The surface we looked at ran from a short, acidic helix, across neighboring loops, to a largely hydrophobic patch on a set of strands. It belonged to a peptidase A2 domain-containing protein from the Patescibacteria group, and the binder covering it was a nanobody. All the structures and binding effects here were computed rather than measured, so they may be mistaken.

The target sequence, possibly one domain of the protein, was: MEFPYLQKDGQGFPVIQVTLHARSKEITVQALVDSGASFSVFRPEIAEYLGIQIERGKQVYLTGIGGRILGYMHKVSVTAGEKTFRCKIVFSKEFTVSFNLLGRDNFFMPFVVSFFEREKKTVLAAYEKL

The starting nanobody was: EVQLVESGGGLVQPGGSLRLSCAASGFTISEAWMSWVRQAPGKGLEWIGRIWLDGSTYYNPSLQSLVTISRDNSKNTLYLQMNSLRAEDTATYYCARINLVRVFMDYWGQGTTVTVSS

Predicted starting complex, target first:
């Protein structure tokens, strides 16, 4: 499945749409596909909307430029392209950026993830498993 | 048109208190995720806290004893109460409306400046 880059201020970003499913709610949001990130990190307001109690997840520290933040890992049912699977999502109340991140563990595992920089598109191709 | 206008900044003595206001128009504040952030001169952004749809508030742990976020839905206004101010609290303070669906679409006010005199 192909996702055009999001164009902003003369730059293209590998942004895709994903749907997060919780008990009685779901939400489709944009997220940045980041092969340099170990974990997926999502904005805490998404957890509030879905009724996920952030601090009940597994405590993790995320390290980046500008320091370390405290987050909580949850297994969340995620649909990306045509694939639905249990994805590890970190929520952090200290995550102040205006985007969500999809990292390698474990969002990338079901897919061959391709970035076509000339065509300005991201492609998710599911592994064929028998 | 969406607008956020912060006010109530100014000069305050160390140990003093200040309440900042963020008047919202073009949307209903009780239907939005709202946040306060600040930027000290020459430094990066520091989140202060957020208020979620149900009115629950969440704060930066380093600031939670000093700040309170509230809203008045009848005035469509968000507030930041700050107490026991110190020189390191000198910054420009911004309110923001969070867009959960689209990246890079958070809406920010122009900010209001707080100076804590030495």
């Amino acid at each position: 499945m192909e996702f055009p880059y999001l164009q902003k201020d003369g730059q293209g970003f590998p942004v895709i749409q994903v749907t997060l499913h919780a008990r009685s709610k779901e939400i489709t949001v944009q997220a940045l596909v980041d092969s340099g990130a170990s974990f997926s990190v999502f904005r805490p307001e998404i957890a509030e909307y879905l009724g996920i109690q952030i601090e009940r997840g597994k405590q993790v520290y995320l390290t980046g430029i500008g320091g370390r933040i405290l987050g909580y890992m949850h297994k969340v049912s995620v649909t990306a392209g045509e694939k639905t699977f249990r994805c590890k999502i970190v929520f952090s109340k200290e995550f102040t950026v205006s985007f969500n991140l999809l990292g390698r563990d474990n969002f990338f595992m079901p897919f061959v993830v391709s970035f076509f920089e000339r065509e300005k598109k991201t492609v998710l191709a599911a592994y064929e498993k028998l | 048109e969406v607008q956020l206008v912060e006010s109530g900044g100014g000069l305050v003595q160390p140990g003093g208190s200040l309440r900042l206001s963020c008047a919202a128009s073009g949307f209903t504040i009780s239907e939005a995720w709202m946040s306060w952030v600040r930027q000290a001169p020459g430094k990066g952004l520091e989140w202060i806290g957020r208020i979620w749809l149900d009115g629950s508030t969440y704060y930066n742990p380093s600031l939670q004893s000093l700040v309170t976020i509230s809203r008045d839905n009848s005035k469509n206004t968000l507030y930041l109460q700050m107490n026991s101010l110190r020189a390191e609290d000198t910054a420009t303070y911004y309110c923001a409306r969070i867009n959960l669906v689209r990246v890079f679409m958070d809406y920010w006010g122009q900010g209001t400046t707080v100076t804590v005199s030495s």

Numbering ran sequentially along each chain, with no antibody scheme. The nanobody's CDR1 and CDR2 gathered around the target's helix, near E45 and E48, while CDR3 reached from there across to the strands. Each round made one swap in the template, meaning the best design so far.

We began in CDR3 with F to M at position 104, and predicted affinity fell. The phenylalanine had nestled among the target's L6, K8, F13 and F99, with a backbone hydrogen bond to S98. The variant could not be placed reliably, but a flexible methionine may have filled that space less well than a flat ring. We kept the starting template.

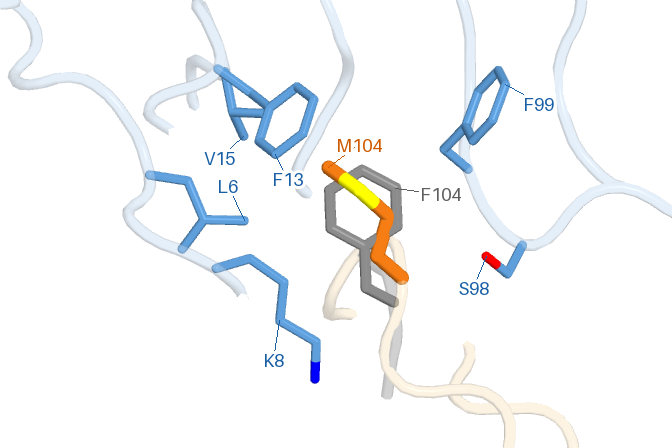
F to M at position 104 is shown near target L6, K8, F13 and F99, with the old side chain gray, the new one orange and target residues blue. Only one of the repeated predictions is pictured each time, with dashes for its possible hydrogen bonds; the description keeps to bonds found in a majority of the models.

Round two, I to L at position 98, left predicted affinity about where it was. This CDR3 isoleucine had touched the target's R43 and E45. Leucine kept only E45, while the binder's R50 gained packing against that same glutamate. Those small shifts perhaps cancelled out, and isoleucine stayed.

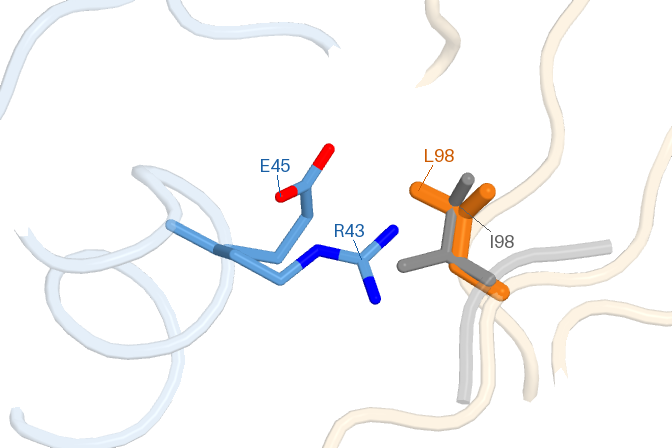
I to L at position 98 appears beside target R43 and E45.

Further along CDR3, V to Y at position 101 was computed to be roughly neutral. Both residues made a backbone hydrogen bond with the backbone of target Q30, which may explain the tolerance. Tyrosine added a contact with target I27, while the binder's R50 gained packing on target E45 and lost its bond to the K93 backbone. The swap was not carried forward.

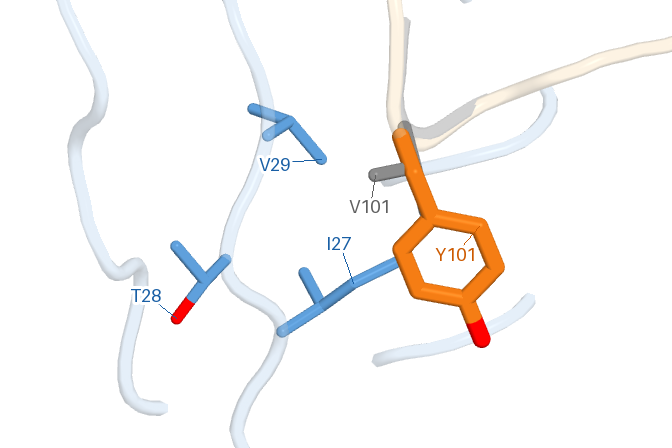
V to Y at position 101 is drawn with target I27, T28 and V29.

Round four took us to CDR2 with W to G at position 52, and predicted affinity fell sharply. The tryptophan had lain against the target's P44, E48 and K93, spanning helix and loop. Glycine gave no trustworthy model of the complex, and with no side chain it presumably left that surface uncovered.

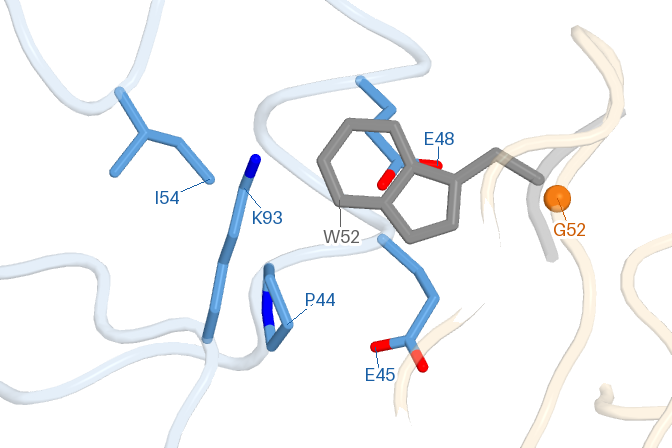
W to G at position 52 is shown among target P44, E45, E48 and K93.

Next came W to H at position 52, which was computed to be strongly unfavorable. Its contacts could not be established. Histidine did offer a ring, but perhaps one too small and polar to replace tryptophan against the target's proline and the carbon stretches of E48 and K93.

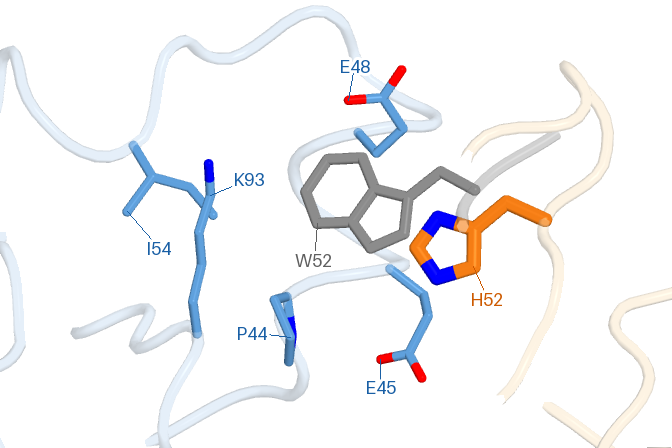
Target P44, E45, E48 and K93 accompany W to H at position 52.

In round six, Y entered CDR1 through the swap W to Y at position 33, and predicted affinity fell. The tryptophan had rested on the target's E45, E48 and Y49 and hydrogen-bonded to E48. The variant's placement was uncertain. Tyrosine can also pack and donate a hydrogen bond, so the size and geometry of the indole may have mattered.

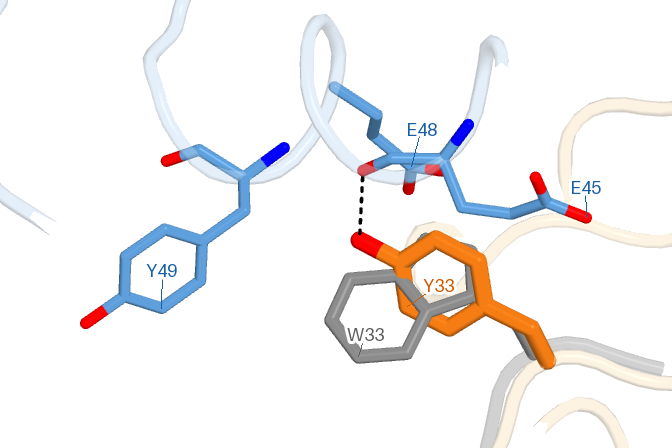
W to Y at position 33 appears with target E45, E48 and Y49.

Back in CDR3, F to L at position 104 was computed to be unfavorable. No dependable binding arrangement emerged to compare with phenylalanine's contacts on target L6, K8, F13 and F99. Taken with methionine, this suggested that being hydrophobic was not enough there.

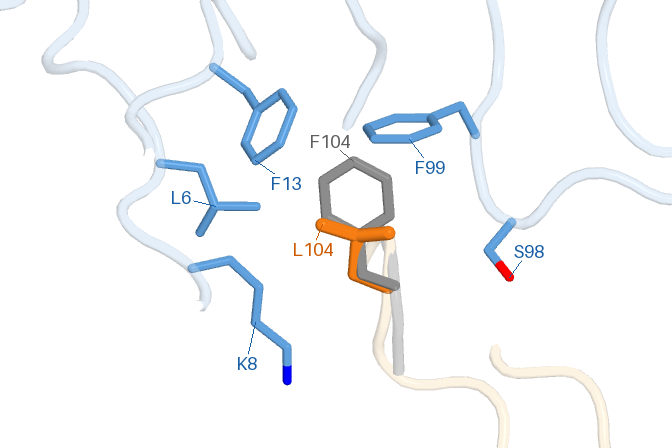
F to L at position 104 is seen near target L6, K8, F13 and F99.

With W to I at position 52, round eight brought a steep fall in predicted affinity. The model could not settle how this variant sat. A compact, branched side chain probably could not cover the stretch from target P44 to K93 as tryptophan had.

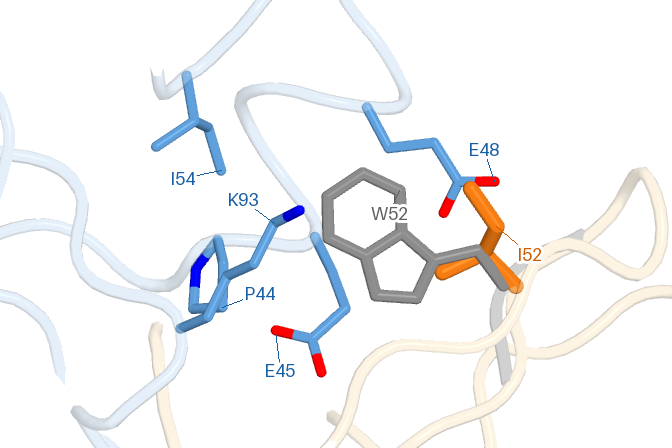
W to I at position 52 is laid onto the earlier design's pose, near target P44, E48 and K93.

Next door, L to Y at position 53 was computed to be highly unfavorable. Leucine's only contact had been a hydrogen bond from its backbone to target E48, which tyrosine could in principle also make. With no reliable structure for the variant, the contacts did not explain the loss.

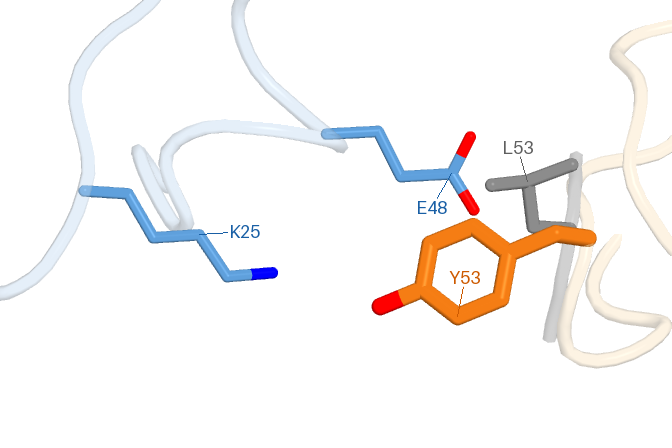
L to Y at position 53 is overlaid on the earlier design's pose, with target K25 and E48.

Round ten tried R to Q at position 50, and predicted affinity fell a long way. This CDR2 arginine had formed a salt bridge with target E45, leaned on P44 and hydrogen-bonded to the backbones of K93 and F95. The new contacts were unresolved, but shorter, uncharged glutamine was unlikely to sustain that network.

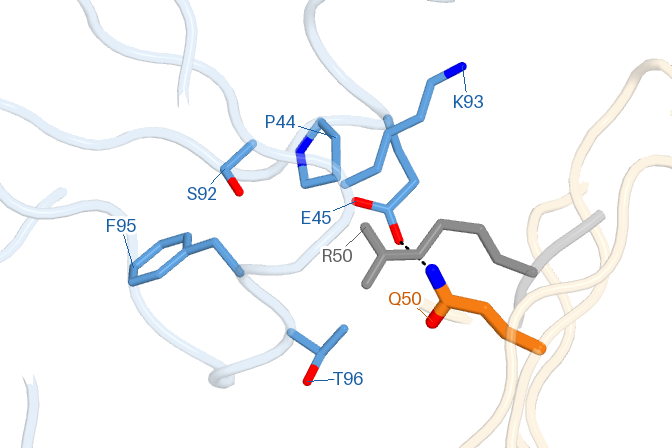
R to Q at position 50 is drawn among target P44, E45, K93 and F95.

Then W to R at position 33 was computed to be strongly unfavorable, and it yielded no convincing complex. A positive charge might have seemed suited to the target's E45 and E48, yet it apparently could not replace tryptophan's broad face against those residues and Y49. The template was still the starting design.

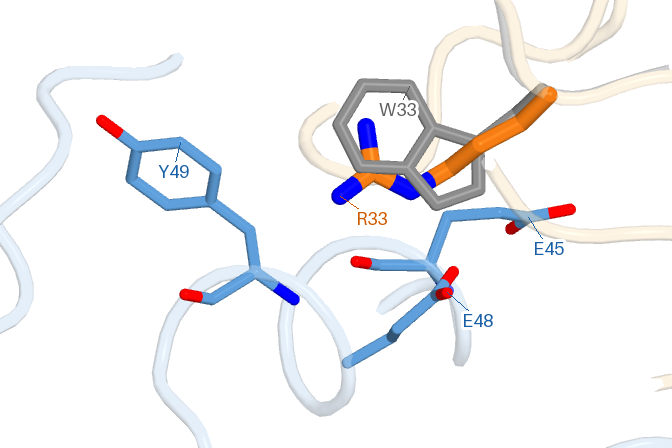
W to R at position 33 is placed on the earlier design's pose, beside target E45, E48 and Y49.

In round twelve we had D to S at position 54, and predicted affinity rose. This CDR2 aspartate had held a negative charge close to the target's E48. Serine instead hydrogen-bonded to E48 through both side chain and backbone, plausibly turning a repulsion into an attraction. Elsewhere in the binder, W52 gained a hydrogen bond to target E45 and Y58 gained contact with target E94, although W33 lost its packing against E48. The serine variant became the template.

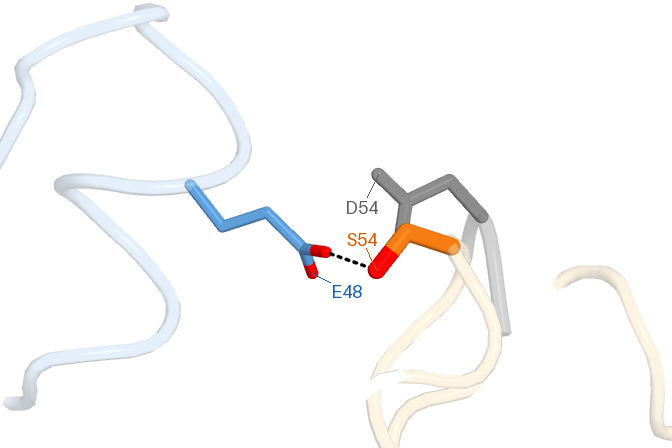
D to S at position 54 is shown next to target E48.

On that template, F to I at position 104 made predicted affinity fall sharply. Isoleucine held no lasting contact with the target, giving up both the ring's packing and the backbone bond to S98. The binder's V103 shifted from target V15 toward R43 and S98, its I98 lost target E45, and its R50 lost the bond to target F95. The phenylalanine thus seemed to help seat the surrounding interface, and it stayed.

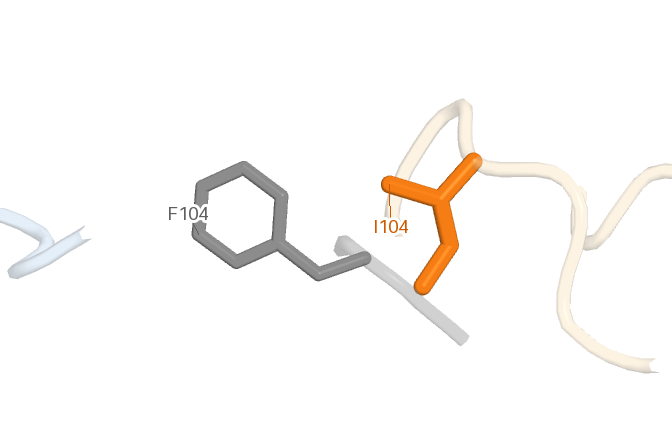
F to I at position 104 is shown with the old binder laid onto the new pose and no target residue near enough to draw.

Round fourteen, D to Y at position 106, was computed to be very unfavorable. This CDR3 aspartate had made a salt bridge with target R43 and touched S98. Tyrosine kept the S98 contact and hydrogen-bonded to R43 and the T96 backbone, while the binder's I98 lost its contact with target E45. The new bonds apparently did not make up for the charge pair, so we kept aspartate.

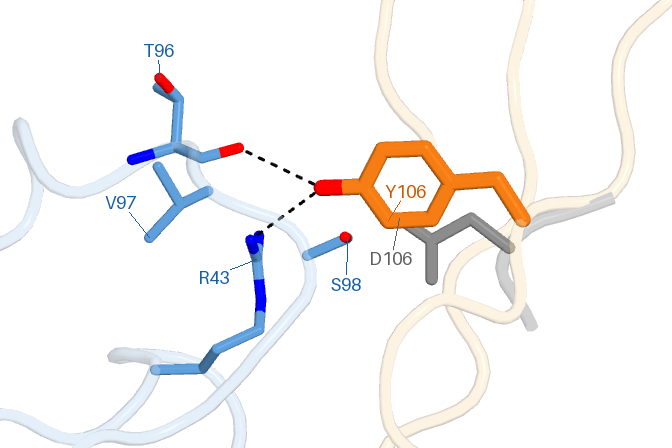
D to Y at position 106 appears with target R43, T96 and S98.

The next swap was W to F at position 52, and predicted affinity rose sharply. In the template, tryptophan had contacted the target's P44, E45, E48, I54 and K93 and hydrogen-bonded to E45. Phenylalanine lost that bond and the I54 contact while keeping the rest, so the contacts alone did not explain the gain. Considering glycine, histidine and isoleucine too, one reading was that the site suited a sizable, nonpolar aromatic ring, with phenyl fitting more comfortably than indole. This became the template.

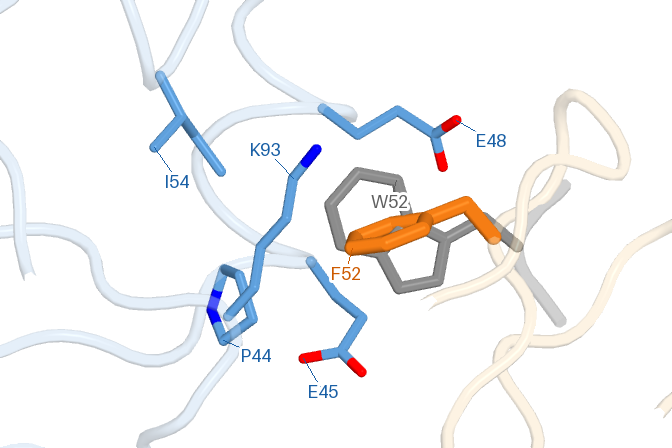
W to F at position 52 is drawn among target P44, E45, E48, I54 and K93.

In round sixteen, W to Q at position 33 was computed to be strongly unfavorable. Tryptophan had been covering target E45 and Y49 while hydrogen-bonding to E48. The variant's geometry was left in doubt, but glutamine offered a donor without a ring, again suggesting that the broad indole mattered.

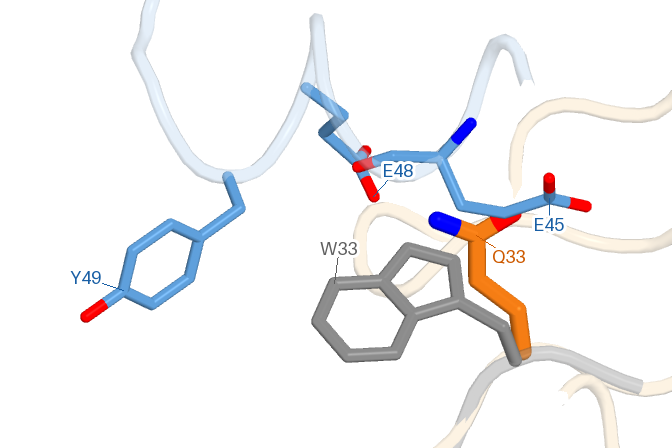
W to Q at position 33 is superimposed on the earlier design's pose, with target E45, E48 and Y49.

With R to Y at position 50, predicted affinity fell steeply, and the variant could not be positioned with any assurance. Like glutamine, tyrosine lacked the charge to pair with target E45, and it probably could not bridge the K93 and F95 backbones as arginine had. The template kept its arginine.

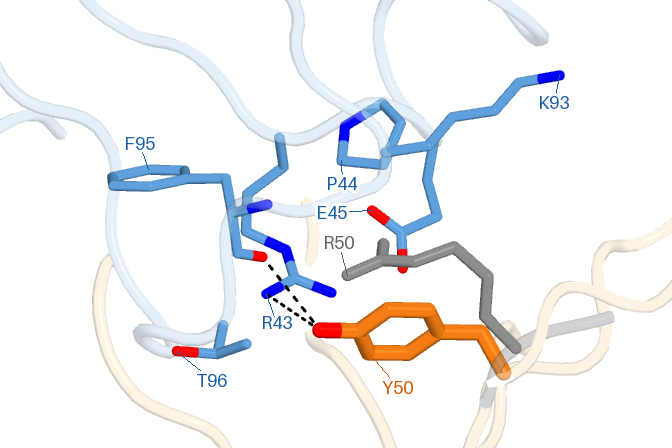
R to Y at position 50 is seen with target P44, E45, K93 and F95.

The best design overall therefore carried two swaps, D to S at position 54 and W to F at position 52. Its predicted affinity was far above that of the start, and its interface was modelled with confidence.

Its sequence was: EVQLVESGGGLVQPGGSLRLSCAASGFTISEAWMSWVRQAPGKGLEWIGRIFLSGSTYYNPSLQSLVTISRDNSKNTLYLQMNSLRAEDTATYYCARINLVRVFMDYWGQGTTVTVSS

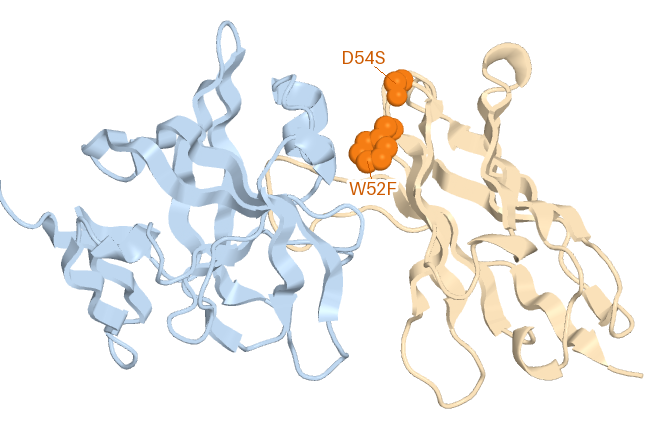
The whole final complex is shown with the target pale blue, the binder pale orange and the changed binder side chains, F52 and S54, as orange spheres.

So what did this target want from a binder? Around its acidic helix, the predictions favored tryptophan at binder position 33, phenylalanine at 52, and arginine at 50 to pair with target E45 and reach the adjoining loop. At binder position 54 they preferred a small, neutral hydrogen-bond donor to a negative charge facing target E48.

In CDR3, they favored phenylalanine at 104 for the hydrophobic patch and aspartate at 106 opposite target R43, while binder positions 98 and 101 each tolerated the one alternative tried. The predictions argued against nonaromatic replacements at 104, small, polar or branched ones at 52, tyrosine at 53, and giving up the indole at 33 or either salt bridge.